The target is a DUF4878 domain-containing protein from Actinomycetota. Its site spans helices and strands, where aromatic and aliphatic side chains lie beside polar groups and exposed backbone.

Target sequence: MRRKPTALALAVALAAAFAACGESDQEQAREVAQDYVEASNEGDFEAVCELYSQQFIEELGVGDCAAFVEENSSGAESELELVDVRAREDVATADIDIVSEGGGPIRVGLRMELNDADEWEIVSLQ

The binder is a nanobody, and its starting sequence is: QVQLVESGGGSVQAGGSLRLSCVASGDTFRINIMGWFRQAPGKEREGVAALSKIDGSTYYADSVKGRFTVSLDNAKNTVYLQMNSLKPEDTALYYCAATLFWGIANIKPSNYSYWGQGTQVTVSA

Structure prediction before any mutation:
Amino acid sequence: MRRKPTALALAVALAAAFAACGESDQEQAREVAQDYVEASNEGDFEAVCELYSQQFIEELGVGDCAAFVEENSSGAESELELVDVRAREDVATADIDIVSEGGGPIRVGLRMELNDADEWEIVSLQ
Amino acid sequence: QVQLVESGGGSVQAGGSLRLSCVASGDTFRINIMGWFRQAPGKEREGVAALSKIDGSTYYADSVKGRFTVSLDNAKNTVYLQMNSLKPEDTALYYCAATLFWGIANIKPSNYSYWGQGTQVTVSA
């Protein structure tokens, strides 16, 4: 326990410095993009939709986000692979490959923005 | 918000040609896939052709392959459906559709969130 460096602690502290200060915006944005990829590949479409901003859900124009994503993501033999994430100030982008059997990967993108609680949300797909 | 307006429908004799246009407005740079669908009286809406703005690929229903061509003018936010060698069974109300969601280009109506009001195509024998 006391071998926890930092810890933690530091309570408090470090982190004040701690989690927020211990991880860059790049790392935090990457975590959201990775969560998106993992939830998508696992078929946890409620979890996928929790990563979307409310405004993006409204712009999709659908009544049930999870059901919509499930219908649009059910490529039987495809999956997502995270390629790269770049964060700058309050915007981040992730490059993702859609990988399927028999075809080459298709490169798509996530755009993420920080919300009022300083949490990254997905605001568009490209 | 995205709005879609179709034009170019009309009446033609079998063997003729028509070109449909669909102009998108609003948040058009966020559109990832556009498609053409049709519905004849008493039938379910069916997919005709689709184009992905992501990789430029196209997809066609078997009933129209070789006769119809979908294309995009990105600068004008306009997708076209060139319909050649028209047959009476092509008679239908034709809809343009779009989605902001990514994915594989396809002709499933459920994958599309924005729809035009349709343009009538009538092919007489």

All structures and outcomes here come from computation, and none has been measured in an experiment. Numbering runs sequentially along each chain rather than by an antibody scheme. Target residues are marked as such, and all others belong to the nanobody, whose binding loops are CDR1, CDR2 and CDR3. Each candidate is made from and compared with the working design, the best one so far.

## Candidate 1

What happens with leucine in place of Phe29 and arginine in place of Asn32? In CDR1, the backbone of Phe29 hydrogen-bonds to target Gln126, and Asn32 bonds to the backbone of target Leu125.

Prediction: The candidate ranks far lower than the starting design and has no reliable pose. Arginine may be too long for asparagine's backbone contact, though either mutation could be responsible.

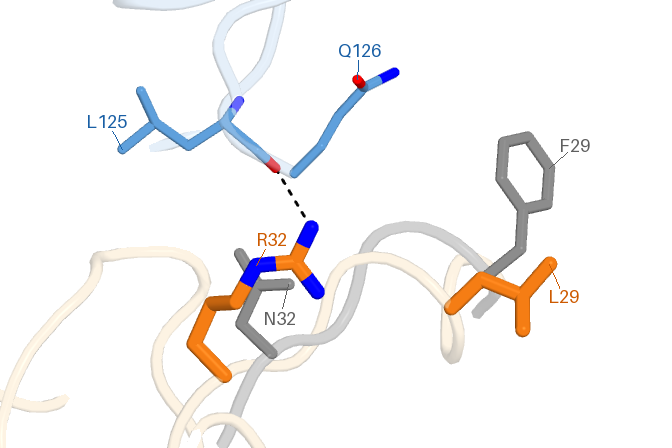
Leucine in place of Phe29 and arginine in place of Asn32, with old side chains gray, new ones orange, and target Leu125 and Gln126 blue. These views use one predicted model apiece and draw its polar contacts as dashes; the text goes by what most predictions agree on, which may be fewer bonds.

## Candidate 2

How does phenylalanine fare in place of Asn111, a CDR3 residue that rests against target Asn72?

Prediction: It ranks higher and enters the working design. Phe111 still meets target Asn72, and its broad ring probably covers this helical surface better. Elsewhere, Asp55 gains contact with target Ile106, and Asp27 no longer sits near the like charge of target Glu59.

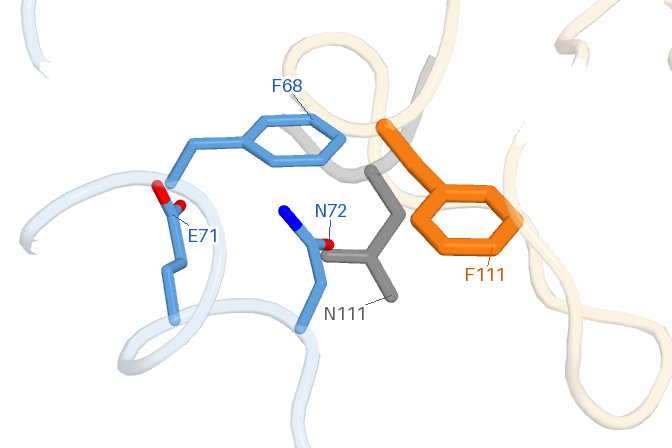
Phenylalanine in place of Asn111, with target Phe68, Glu71 and Asn72.

## Candidate 3

What follows from tyrosine in place of Gly103 and glycine in place of Ser113, both in CDR3? Gly103 has no lasting target contact, while Ser113 hydrogen-bonds to the backbone of target Leu60.

Prediction: The pair is predicted to diminish binding sharply and is dropped. Tyr103 reaches target Ile98, but Gly113 only grazes target Leu60 and Gly61, and Ile54 leaves target Val108. The lost hydrogen bond may matter, as may moving a flexible glycine within the loop.

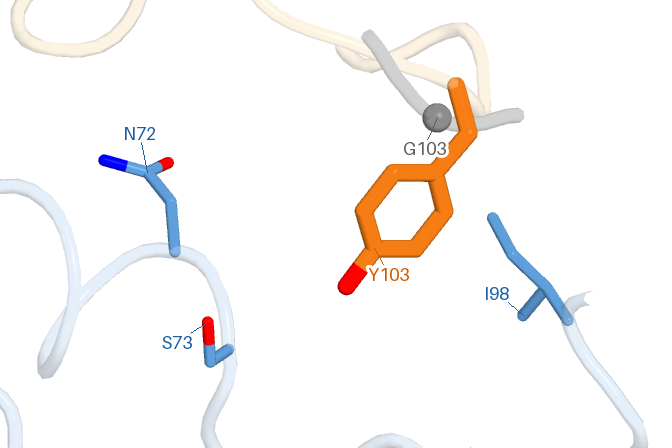
Tyrosine in place of Gly103, with target Asn72, Ser73 and Ile98.

## Candidate 4

What about tryptophan in place of both Leu100 and Phe101? In CDR3, Leu100 lies against target Glu59, and Phe101 sits among target Leu60, Phe68, Val69 and Leu125.

Prediction: This ranks far lower, leaving the working design unchanged. No dependable pose emerges, perhaps because two bulky neighbours overfill the available space.

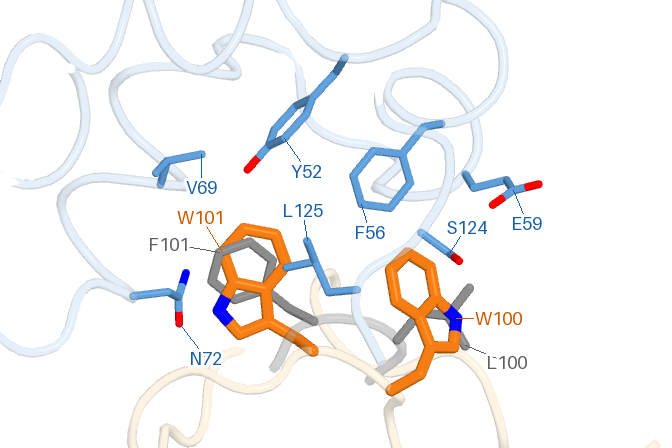
Tryptophan in place of Leu100 and Phe101, with target Phe56, Glu59, Val69 and Leu125.

## Candidate 5

How do threonine in place of Ile54 and arginine in place of Tyr114 fare? Ile54 in CDR2 contacts target Val108, and Tyr114 in CDR3 hydrogen-bonds to the backbone of target Glu59.

Prediction: Together they rank far lower, and neither is kept. Arg114 retains the backbone bond, but Thr54 only brushes target Ile98, Ile106 and Val108. A small polar residue may suit that greasy patch poorly, and losing the ring at 114 could also contribute.

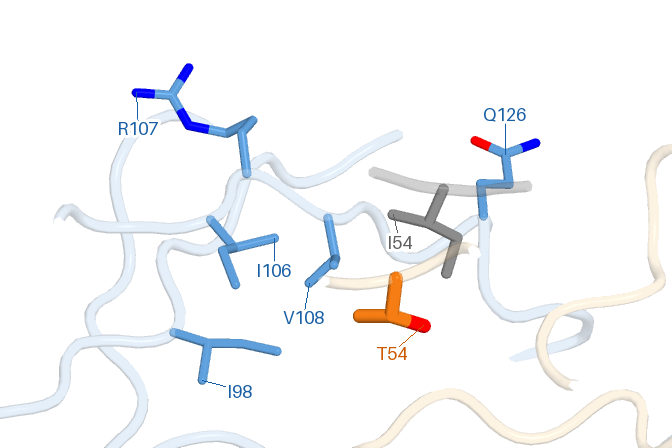
Threonine in place of Ile54, with target Ile98, Ile106 and Val108.

## Candidate 6

What comes of serine in place of Asn32 and proline in place of Ile104? Asn32 bonds to the backbone of target Leu125, while Ile104 in CDR3 just skims target Ile106.

Prediction: The candidate ranks lower and is set aside. Ser32 has no lasting contact, and Pro104 grazes target Ser74. Serine may be too short to make asparagine's hydrogen bond, although its effect is not isolated.

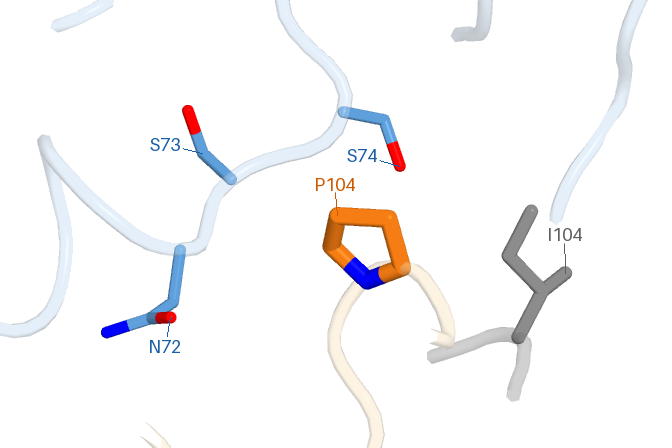
Proline in place of Ile104, with target Asn72, Ser73 and Ser74 and the old binder overlaid on the new pose.

## Candidate 7

What does isoleucine do in place of Ser113, which hydrogen-bonds to the backbone of target Leu60?

Prediction: It is predicted to diminish binding, so serine stays. Ile113 leans on target Leu60, but its side chain cannot hydrogen-bond. Nonpolar contact apparently does not repay the lost bond.

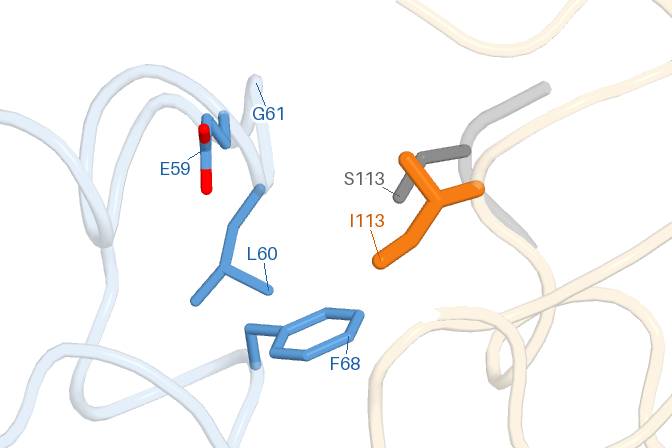
Isoleucine in place of Ser113, with target Glu59, Leu60 and Gly61.

## Candidate 8

What happens with asparagine in place of both Leu100 and Lys108? Leu100 rests on target Glu59, and Lys108, also in CDR3, hydrogen-bonds to the backbone of target Glu71.

Prediction: The result ranks far lower and is discarded. The nanobody cannot be placed with confidence. Asparagine lacks both leucine's nonpolar surface and lysine's reach and charge, and either loss could matter.

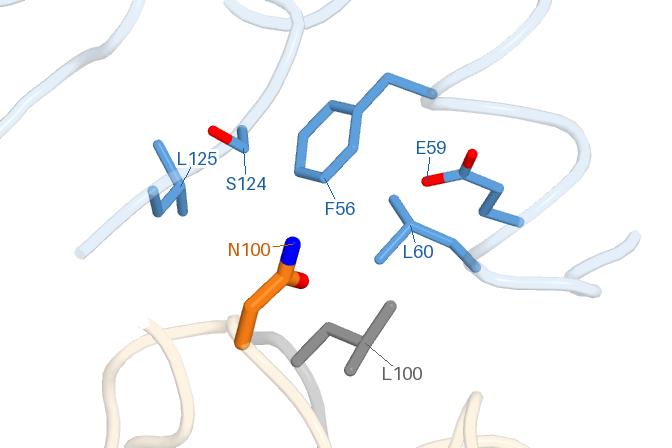
Asparagine in place of Leu100, with target Phe56, Glu59 and Leu60.

## Candidate 9

What about tryptophan in place of Asp55 and histidine in place of Tyr114? Asp55 in CDR2 touches target Ile106, and Tyr114 bonds to the backbone of target Glu59.

Prediction: This ranks far lower, and the working design stands. Trp55 lies against target Ile98 and Ile106, but His114 scarcely reaches target Glu59, and Ser113 trades its bond to target Leu60 for simple contact. The lost backbone bonds may outweigh the added hydrophobic surface.

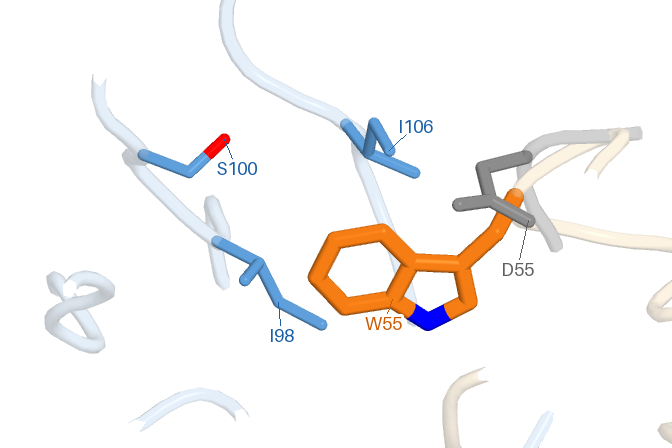
Tryptophan in place of Asp55, with target Ile98, Ser100 and Ile106 and the old binder overlaid on the new pose.

## Candidate 10

How do glycine in place of Ile33 and proline in place of Ile104 fare? Ile33 in CDR1 has no lasting target contact, and Ile104 just skims target Ile106.

Prediction: The pair is predicted to boost binding, and both join Phe111 in the working design. Gly33 makes no stable contact, and Pro104 only brushes target Asn72. Elsewhere, Leu100 gains target Phe56, Lys108 hydrogen-bonds to target Asn72, and Tyr114 makes a new hydrogen bond to target Glu59. Meanwhile, Asp55 eases off target Ile106 and Phe101 off target Leu60. The benefit seems indirect, perhaps through loop shape, and cannot be credited to either mutation alone.

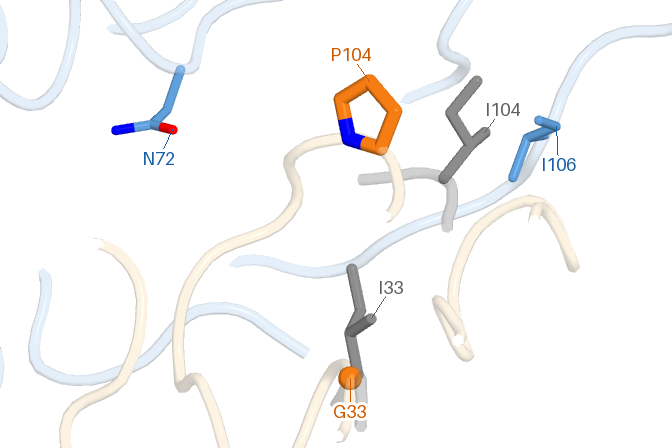
Glycine in place of Ile33 and proline in place of Ile104, with target Asn72 and Ile106.

## Candidate 11

What follows from tyrosine in place of Arg30 and aspartate in place of Tyr114? Arg30 in CDR1 forms a salt bridge with target Glu59, bonds to the backbone of target Val123 and touches target Ser124. Tyr114 hydrogen-bonds to the same glutamate.

Prediction: The candidate ranks far lower and is dropped, with no trustworthy pose. Removing a positive partner of target Glu59 while adding a negative charge nearby plausibly turns attraction into repulsion.

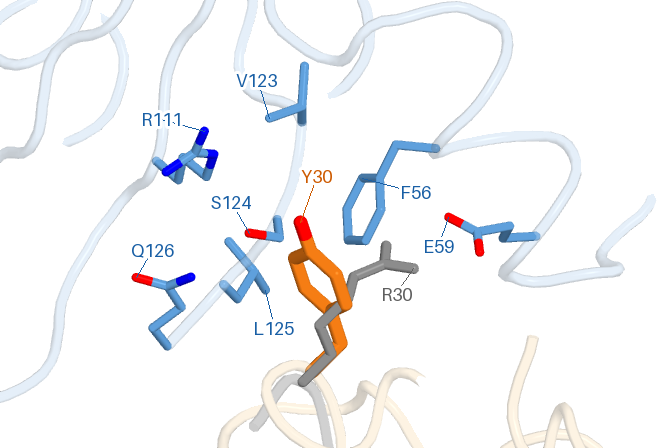
Tyrosine in place of Arg30, overlaid on the earlier pose, with target Glu59, Val123 and Ser124.

## Candidate 12

What does tyrosine do in place of Phe101, which now sits among target Phe68, Val69, Asn72 and Leu125?

Prediction: It ranks about the same, so phenylalanine stays. Tyr101 keeps those contacts and adds a hydrogen bond to target Tyr52. That bond may only offset the cost of removing the hydroxyl from water.

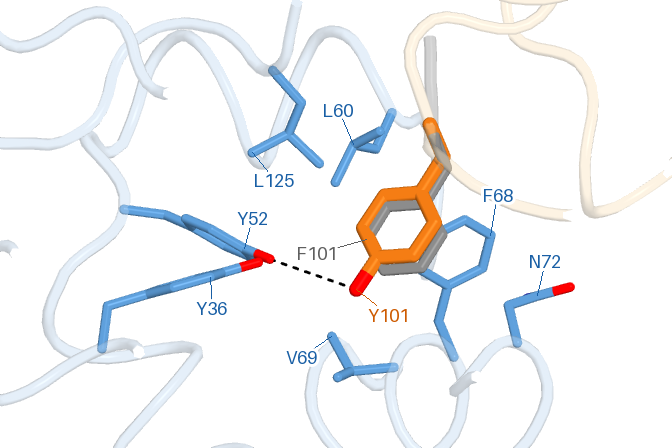
Tyrosine in place of Phe101, with target Tyr52, Phe68, Val69, Asn72 and Leu125.

## Candidate 13

What comes of asparagine in place of Thr99 and isoleucine in place of Pro104? In CDR3, Thr99 has no lasting target contact, and Pro104 lightly touches target Asn72.

Prediction: This ranks lower and is not kept. Neither new residue holds a contact, so contacts do not explain the result. Proline's rigidity or threonine's branching may help shape the loop.

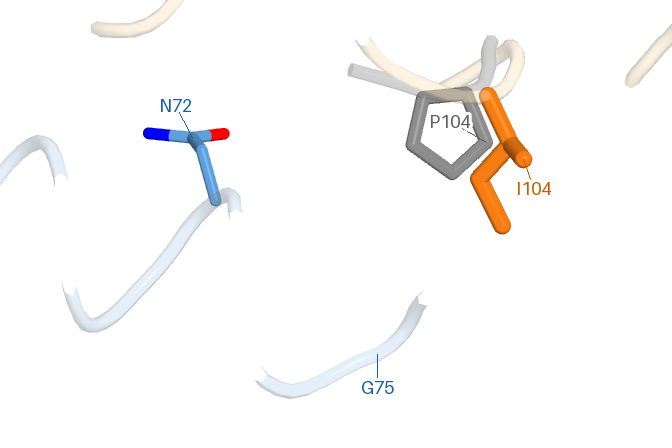
Isoleucine in place of Pro104, with target Asn72 and Gly75.

## Candidate 14

What about tryptophan in place of Leu100 and arginine in place of Phe111? Leu100 lies against target Phe56 and Glu59, and Phe111 against target Phe68 and Asn72.

Prediction: The pair is predicted to diminish binding greatly and is discarded. No reliable pose is found, as with every candidate that replaces Leu100. This suggests that leucine fits closely, but it is never changed alone, and losing the Phe111 ring may also hurt.

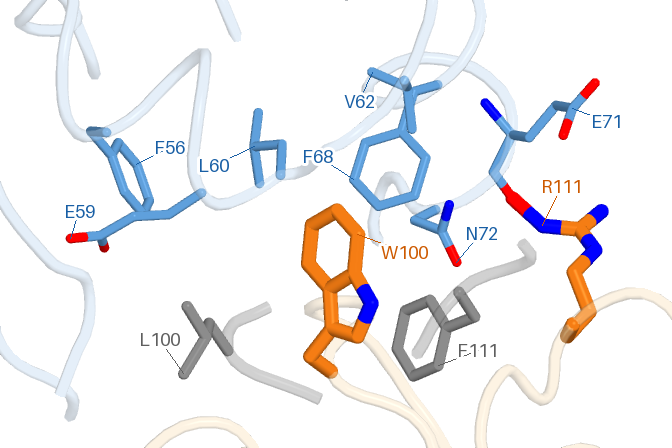
Tryptophan in place of Leu100 and arginine in place of Phe111, with target Phe56, Glu59, Phe68 and Asn72.

## Candidate 15

How does tyrosine fare in place of Ile54, which contacts target Val108?

Prediction: The ranking is essentially unchanged, and isoleucine remains. Tyr54 spreads across target Ile98, Ile106 and Val108. The patch seems to accept a larger side chain without rewarding the extra coverage.

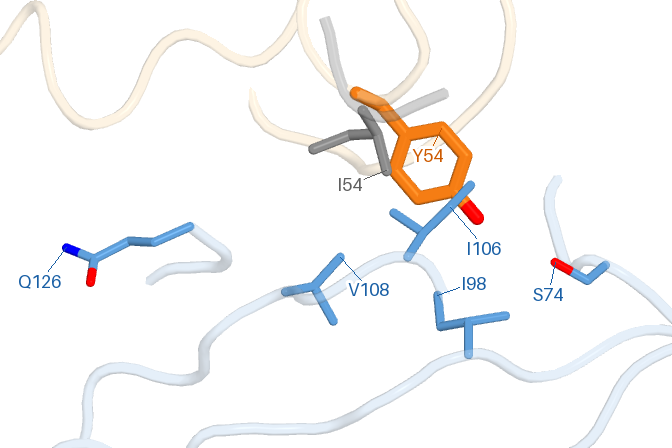
Tyrosine in place of Ile54, with target Ile98, Ile106 and Val108.

## Candidate 16

What happens with leucine in place of Asp55 and tyrosine in place of Phe101? Asp55 now only grazes target Ile106, while Phe101 contacts target Phe68, Val69, Asn72 and Leu125.

Prediction: The candidate ranks far lower and is not kept. The pose shifts, leaving Leu55 brushing target Ser74 and Tyr101 resting only on target Leu125. Trp102 gains contact with target Ile98 and bonds to the backbone of target Gly109 and Leu125, but Arg30 loses its salt bridge, and both Arg30 and Asn32 lose their bonds to the target backbone. Since Tyr101 alone is neutral, Leu55 is the likely cause, by itself or in combination.

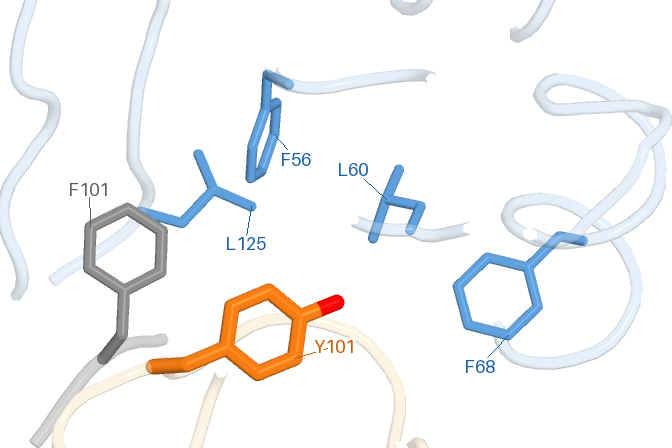
Tyrosine in place of Phe101, with target Phe68 and Leu125 and the old binder overlaid on the new pose.

## The best design

The best design is candidate 10, which ranks far higher than the start and has a confidently predicted interface. It carries glycine in place of Ile33, proline in place of Ile104 and phenylalanine in place of Asn111.

Final sequence: QVQLVESGGGSVQAGGSLRLSCVASGDTFRINGMGWFRQAPGKEREGVAALSKIDGSTYYADSVKGRFTVSLDNAKNTVYLQMNSLKPEDTALYYCAATLFWGPANIKPSFYSYWGQGTQVTVSA

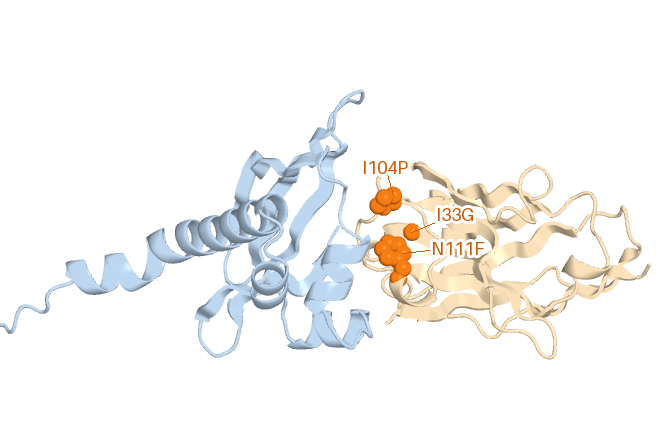
The whole final complex, with the target pale blue, the binder pale orange and side chains that differ from the start as orange spheres.

## What does this target want from a binder?

The predictions favor a hydrophobic centre supplied by CDR3. Leucine at 100 meets target Phe56 and Glu59, phenylalanine or tyrosine at 101 sits among target Phe68, Val69 and Leu125, and phenylalanine at 111 covers target Phe68 and Asn72. Trp102, never varied, lies against target Tyr36, Val108, Leu110 and Leu125. In CDR2, either isoleucine or tyrosine at 54 covers target Val108.

Around this centre, they favor polar side chains with specific partners. Arg30 and Tyr114 engage target Glu59, Lys108 forms a salt bridge with target Glu71, and Asn32 and Ser113 hydrogen-bond to the target backbone. Gly33 and Pro104 are favored as a pair, probably for loop shape.

The predictions argue against trading the hydrogen bond at 113 for nonpolar contact. Less certainly, because these mutations come in pairs, they argue against replacing Leu100, Arg30, Asn32 or Tyr114, bringing negative charge near target Glu59, or putting a large hydrophobic residue at 55. Added contact alone is no sign of improvement, especially when it costs existing polar bonds.